Scientist: The target is a Roadblock/LAMTOR2 domain-containing protein from unclassified Acidobacteriota, possibly just one domain of it.

Target sequence: MKIEERFQDILDKVRDLGAIMLLDKEGEMILMAKKAELDDYDVELFGAQMAVLLAKEIEEKNMNFLFLKGEGGSSATLLLEHHYFLSMYFTGRSFAGYAEKWMEELATHVNEEFF

Starting binder, a 73-residue minibinder: HPLTRRELRIALRREGALSLRDTYGDTVEITIVWDATPEELADPDTPELIRETVTITTAELAAEMLEVVERNA

A model of the two together, with the target as the first chain:
């Protein structure tokens, strides 16, 4: 199964998940899947924001995950091999434990199949 | 057409702070998870993965983001 098809499959299964992104170390979009109501530009800008914030935290710590939980939206970003990032944007109220499980599972597939 | 690195930096300078506020609201809870260093693991009660959680304003988060953008310019 192609990685983009895996992204879409997870989007269909996780209720509050709005977007899944694979980003390079500079924050440029490699792969994206998103719900139709989201604008591509907004998702790309979101990805760049996460890459910039993650770059700062990597310099300060040997970081694995960065979780941001706001008043409505939330996100999870994971460092992959070769300085790529996997990021998820959630439009709902909660970052559910299933989302964390899906993120870890997806990261495994991306590391094995893409790298 | 995906935005290039240069276009992304321009967009972050122009609207990054507003975008963070629109996405997260006025405040954001940040959790950082990292692998414990050998020095940290010397304490046997230290978990292999360490979590730290802080709450800051999105204005503060935007300032940190823009500092990184300007530093890497």
């Amino acid at each position: 199964m192609k990685i983009e098809e895996r992204f879409q499959d997870i989007l269909d299964k996780v209720r509050d998940l709005g977007a899944i992104m694979l980003l390079d170390k500079e924050g440029e979009m490699i792969l994206m899947a998103k719900k139709a109501e989201l604008d591509d530009y907004d998702v790309e800008l979101f990805g760049a924001q996460m890459a910039v914030l993650l770059a700062k935290e990597i310099e300060e710590k040997n970081m694995n995950f960065l979780f941001l939980k706001g008043e409505g939206g939330s996100s999870a970003t994971l460092l992959l091999e070769h300085h790529y990032f996997l990021s998820m944007y959630f439009t709902g109220r909660s970052f559910a434990g299933y989302a964390e499980k899906w993120m870890e599972e997806l990261a495994t597939h991306v590391n094995e199949e893409f790298f | 057409h995906p935005l290039t690195r240069r276009e992304l930096r321009i967009a972050l300078r122009r609207e990054g702070a507003l975008s963070l506020r629109d996405t997260y609201g006025d405040t954001v809870e940040i959790t950082i998870v990292w692998d414990a260093t050998p020095e940290e693991l010397a304490d046997p009660d230290t978990p292999e993965l360490i979590r730290e959680t802080v709450t800051i304003t999105t204005a503060e988060l935007a300032a940190e983001m823009l500092e990184v953008v300007e530093r890497n310019a």

What does the site look like?

Colleague: The binder's first and third helices lie against a helical face of the target, around Gln49 and Val52. Its first strand pairs with the target's strand from Asn64 to Lys69. All structures and binding effects here, however plausible, are predictions rather than measurements.

Scientist: The first step edits the binder's arginine 5 to serine, tyrosine 24 to asparagine and arginine 51 to leucine. Where does that land against the start, our incumbent?

Colleague: Far below it, with no reliable pose predicted. Originally, Arg5 touches the target's Glu26 and Glu28, Tyr24 rests on its Leu68, and Arg51 pairs with its Glu100. Any of these could matter.

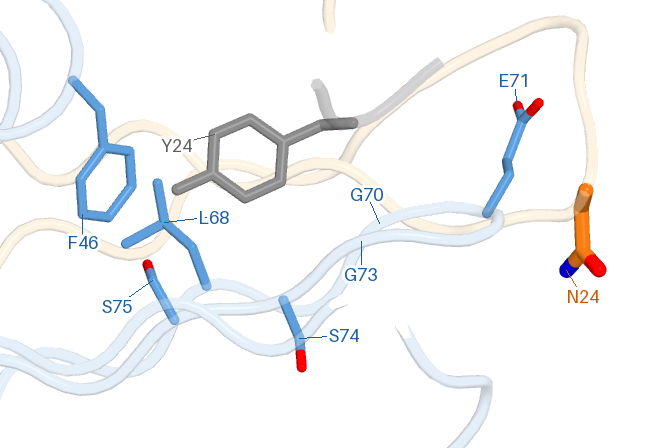
Tyrosine 24 to asparagine, overlaid on the earlier pose near target Leu68 and Ser75, with the old side chain gray, the new orange and target residues blue. Throughout, dashed lines are the polar contacts of just the one model drawn; the description keeps to bonds found in a majority of the models.

Scientist: How do glutamate 29 to leucine, valine 33 to tyrosine and leucine 49 to alanine change affinity?

Colleague: They probably lower it. The strands stay paired, but Tyr33 lacks valine's contact with the target's Phe67, and the binder's Thr31 loses that ring too.

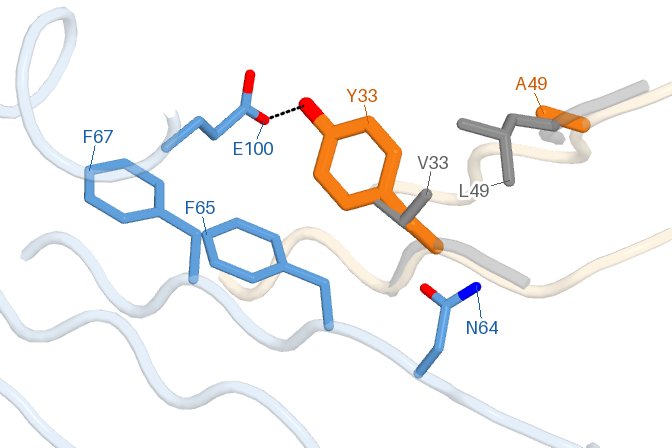
Valine 33 to tyrosine and leucine 49 to alanine, near target Asn64, Phe65 and Phe67.

Scientist: Do isoleucine 30 to tyrosine, tryptophan 34 to arginine, alanine 42 to glutamate and valine 68 to tyrosine give better affinity?

Colleague: Yes, as predicted, so this becomes the incumbent. Tyr30 keeps the target's Leu68, adds Leu66 and hydrogen-bonds to Glu57, suiting a greasy patch with a charged rim. Tyr68 reaches the target's Ala55, Arg34 trades its Lys61 for Met63, and Glu42 makes no lasting contact. The credit can't be divided.

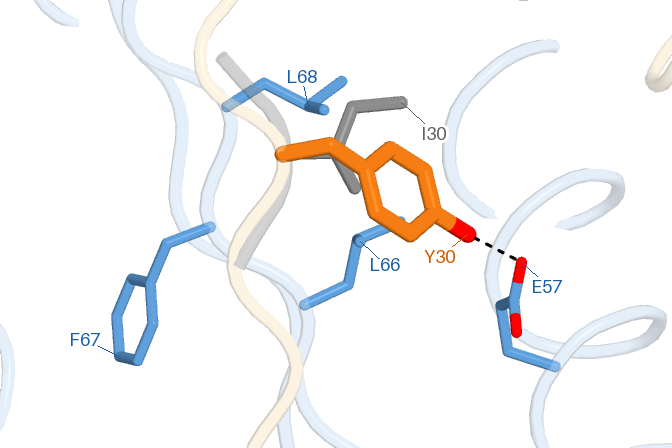
Isoleucine 30 to tyrosine, beside target Glu57, Leu66 and Leu68.

Scientist: True or false: glycine 16 to alanine with tyrosine 24 to phenylalanine would outperform the incumbent.

Colleague: True in the predictions, and both carry forward. Ala16 adds packing on the target's Ala48 and Gln49, and alanine generally steadies helices. Phe24 gives up the hydrogen bond to the target's Ser75 but reaches its nonpolar Phe46 and Met50.

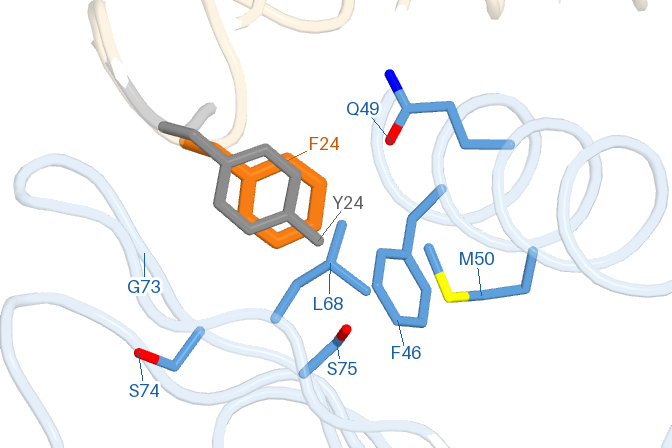
Tyrosine 24 to phenylalanine, among target Phe46, Met50 and Leu68.

Scientist: Would glutamate 15 to valine, phenylalanine 24 to asparagine, threonine 31 to isoleucine and arginine 34 to tyrosine be worth keeping?

Colleague: No, predicted binding falls sharply, leaving no dependable pose. Asparagine at 24 again accompanies a collapse, suggesting that pocket wants a ring, though valine also cannot make Glu15's hydrogen bond to the target's Tyr41.

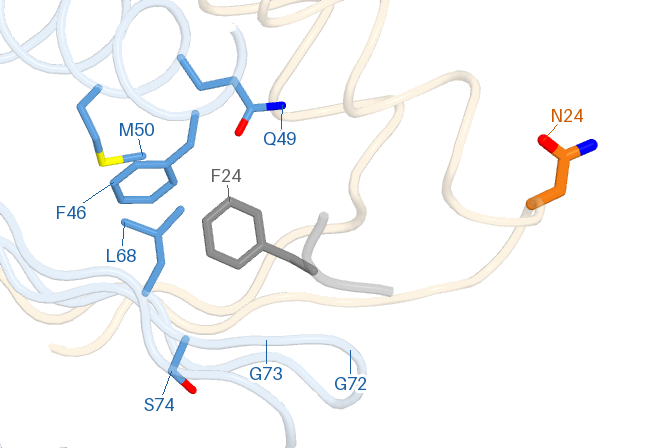
Phenylalanine 24 to asparagine, overlaid on the earlier pose near target Phe46, Met50 and Leu68.

Scientist: With phenylalanine 24 to tyrosine, isoleucine 32 to arginine and leucine 49 to asparagine, does it hold on as well?

Colleague: Even better, by prediction, making a new incumbent. Ile32 touched just the target's Met63, whereas Arg32 also lies along Leu66 and forms a salt bridge with Glu57. Tyr24 regains the target's Ser75 hydrogen bond and touches Tyr89. Asn49 sits clear of the target.

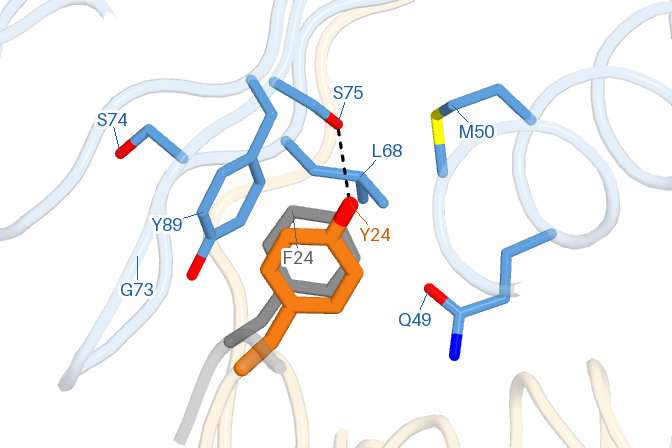
Phenylalanine 24 to tyrosine, near target Met50, Ser75 and Tyr89.

Scientist: Where do threonine 31 to tryptophan, arginine 32 to lysine, arginine 34 to aspartate and tyrosine 68 to methionine land?

Colleague: Far below the incumbent in predicted binding. Lys32 keeps the salt bridge but leaves the target's Met63 and Leu66, and Asp34 also loses Met63. New contacts from Trp31 to the target's Phe67 and Met68 to its Glu59 apparently don't compensate.

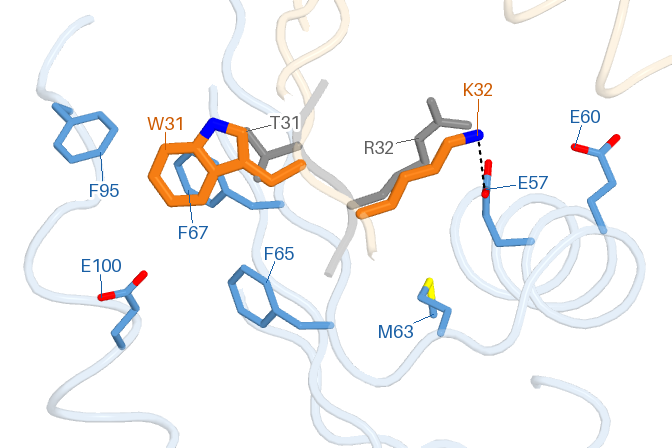
Arginine 32 to lysine and threonine 31 to tryptophan, near target Glu57, Met63 and Phe67.

Scientist: How do glutamate 15 to serine, leucine 20 to valine, tyrosine 30 to valine and arginine 32 to leucine affect affinity?

Colleague: They probably lower it. Val30 retains only the target's Leu68, and Leu32 packs but has no charge, so both polar links to the target's Glu57 vanish. The shorter Ser15 and Val20 hardly reach the target.

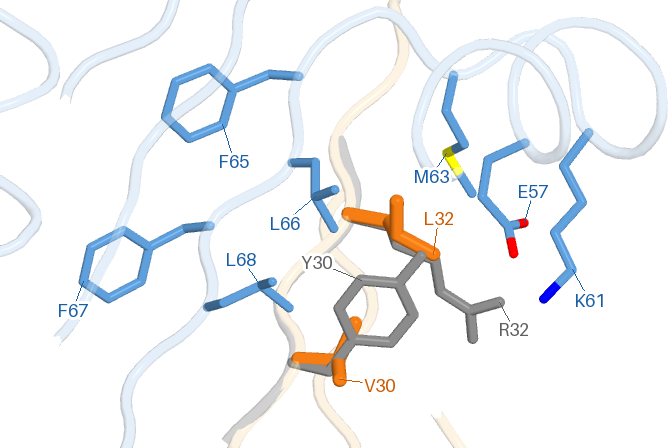
Arginine 32 to leucine and tyrosine 30 to valine, near target Glu57, Leu66 and Leu68.

Scientist: Do leucine 12 to glutamate, arginine 51 to proline, leucine 61 to asparagine and methionine 65 to phenylalanine improve affinity?

Colleague: No, it is predicted to be far poorer, without a credible pose. Leu12 and Leu61 cover the target's Ala48 and Leu53, where polar replacements plausibly fit badly. Proline may also disrupt the binder's second strand, and Phe65 may crowd the target's Val52.

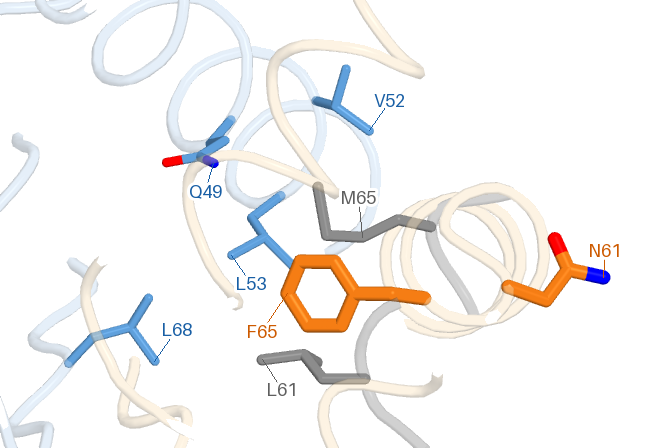
Methionine 65 to phenylalanine and leucine 61 to asparagine, overlaid on the earlier pose near target Val52 and Leu53.

Scientist: True or false: glutamate 15 to aspartate, alanine 16 to phenylalanine, tyrosine 24 to leucine and arginine 32 to lysine would beat the incumbent.

Colleague: False, they are expected to underperform. On the target, Leu24 loses Met50, Ser75 and Tyr89, Asp15 falls short of bonding to Tyr41, and Phe16 loses Ala48. Lys32 preserves arginine's contacts this time, so it seems less responsible.

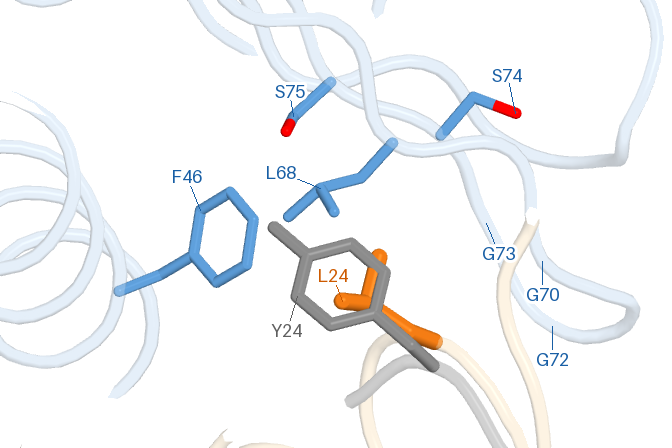
Tyrosine 24 to leucine, near target Phe46, Leu68 and Ser75.

Scientist: Would glutamate 15 to isoleucine, leucine 20 to glutamate and glutamate 29 to methionine be worth adopting?

Colleague: No, modelled binding drops steeply and the binder shifts. Ile15 leaves the target's Tyr41 for Leu68, while Met29 packs on its Lys69. Glu20 loses the target's Gln49, perhaps because a charge is hard to bury there.

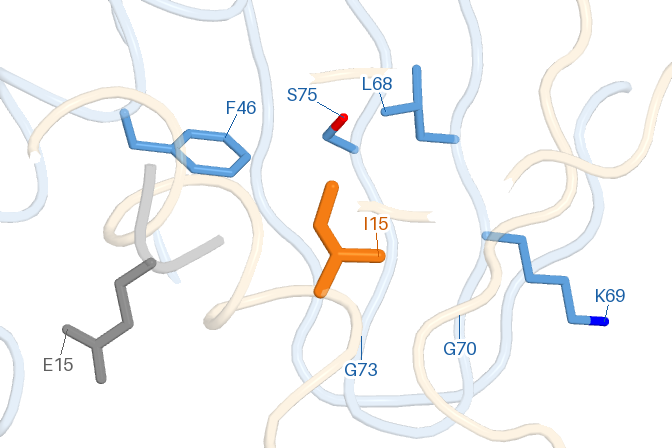
Glutamate 15 to isoleucine near target Phe46 and Leu68, with the old binder overlaid on the new pose.

Scientist: With arginine 9 to glutamine, glutamate 15 to serine, aspartate 26 to glycine and glutamate 64 to aspartate, does it hold on as well?

Colleague: About as well, computationally, and the incumbent stays. Gln9 swaps a salt bridge with the target's Glu26 for a hydrogen bond to Glu28. Ser15 and Asp64 lose bonds to the target's Tyr41 and Lys56. These links may be dispensable, or offset by Gly26 removing a like charge near the target's Glu71.

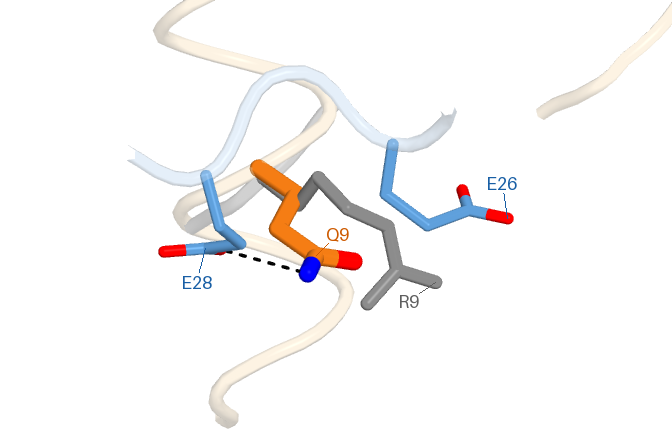
Arginine 9 to glutamine, beside target Glu26 and Glu28.

Scientist: Where do leucine 20 to tyrosine, tyrosine 24 to tryptophan, tyrosine 30 to arginine and arginine 34 to tyrosine land?

Colleague: Far below, the predictions say. On the target, Trp24 loses Met50 and the Ser75 hydrogen bond, and Arg30 pairs with Glu57 but leaves Leu53. Tyr20 and Trp24 bond to its Gln49, and Tyr34 to its Lys61, so the contacts don't fully explain the drop.

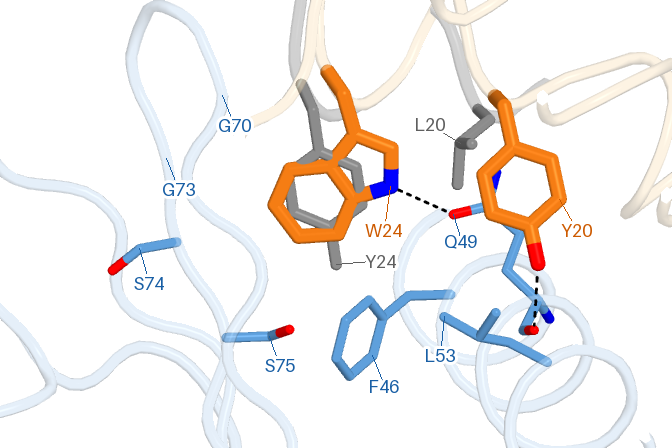
Tyrosine 24 to tryptophan and leucine 20 to tyrosine, near target Phe46, Gln49 and Ser75.

Scientist: How do arginine 5 to glutamate, glutamate 15 to leucine and glutamate 64 to tyrosine change affinity?

Colleague: They probably lower it. Glu5 loses the salt bridge to the target's Glu28, which would now repel it, and Leu15 loses touch with the target. Tyr64 exchanges a salt bridge with the target's Lys56 for packing and a hydrogen bond to Glu57.

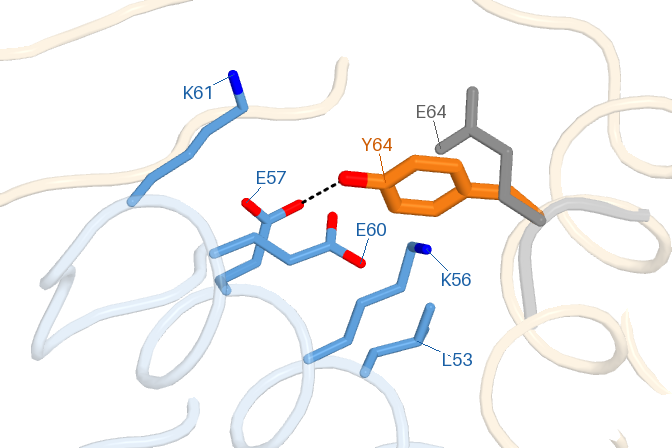
Glutamate 64 to tyrosine, near target Lys56 and Glu57.

Scientist: Do alanine 16 to glutamine and valine 69 to tyrosine give better affinity?

Colleague: No, predicted affinity is much poorer. Gln16 only grazes the target's Gln49, and Tyr69 loses its Val52. Both spots may lack room for large side chains.

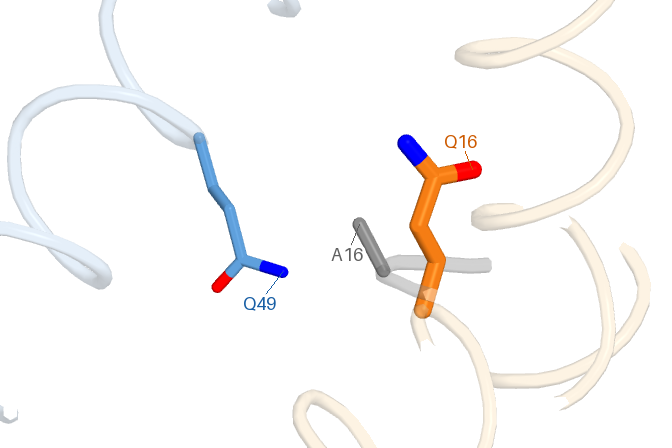
Alanine 16 to glutamine by target Gln49, with the old binder overlaid on the new pose.

Scientist: True or false: tyrosine 24 to phenylalanine, threonine 27 to leucine and tyrosine 68 to valine would outperform the incumbent.

Colleague: False, predicted binding is weaker. Phe24 loses the target's Tyr89 and the Ser75 hydrogen bond, Val68 trades its Ala55 for Val52, and position 27 stays marginal. Phe24 featured in an earlier gain, so it can't simply be blamed.

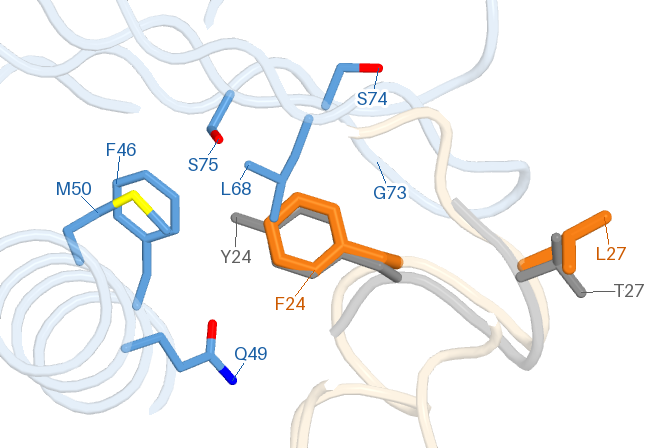
Tyrosine 24 to phenylalanine and threonine 27 to leucine, with target Met50, Leu68 and Ser75.

Scientist: Would arginine 32 to phenylalanine and valine 69 to tyrosine be worth keeping?

Colleague: No, expected binding declines greatly. Phe32 keeps the target's Met63 and Leu66 but cannot pair with Glu57. Tyr69 hardly meets the target's Val52 and again accompanies a large loss, though it never appears alone.

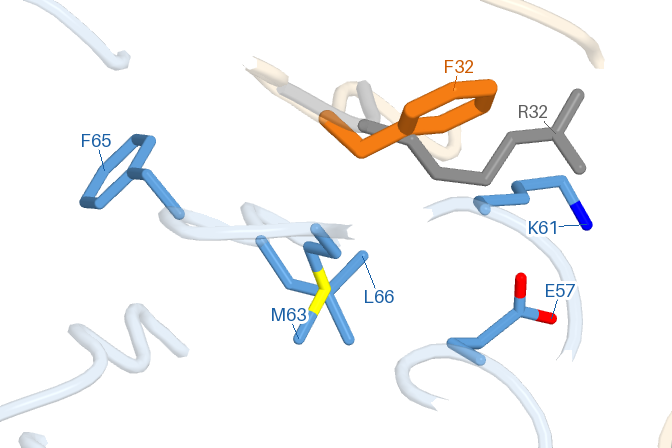
Arginine 32 to phenylalanine, near target Glu57, Met63 and Leu66.

Scientist: Which design is best overall?

Colleague: The sixth step's, predicted to bind far better than the start, with a confident interface. It carries Ala16, Tyr30, Arg32, Arg34, Glu42, Asn49 and Tyr68, with Tyr24 restored.

Final sequence: HPLTRRELRIALRREAALSLRDTYGDTVEYTRVRDATPEELEDPDTPENIRETVTITTAELAAEMLEYVERNA

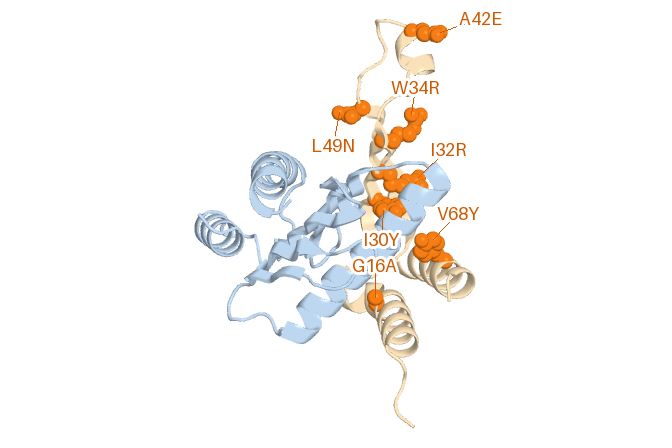
The final complex, target pale blue and binder pale orange, with side chains that differ from the start as orange spheres.

Scientist: So what does this target want?

Colleague: Edits always came in groups, so single positions are inferences. The predictions favor a paired strand, with binder Tyr30 and Arg32 covering the target's Leu66 and bonding to its Glu57. They favor tyrosine or phenylalanine at binder position 24, against the target's Met50 and Leu68. Along the target's helical face, they favor small Ala16 and Val69, nonpolar Leu12, Leu20, Leu61 and Met65, and aromatic Tyr68, with binder arginines facing the target's Glu26 and Glu28. They disfavor asparagine at binder position 24, bulk at 16 or 69, losing the positive charge at 32, and polar replacements for those leucines.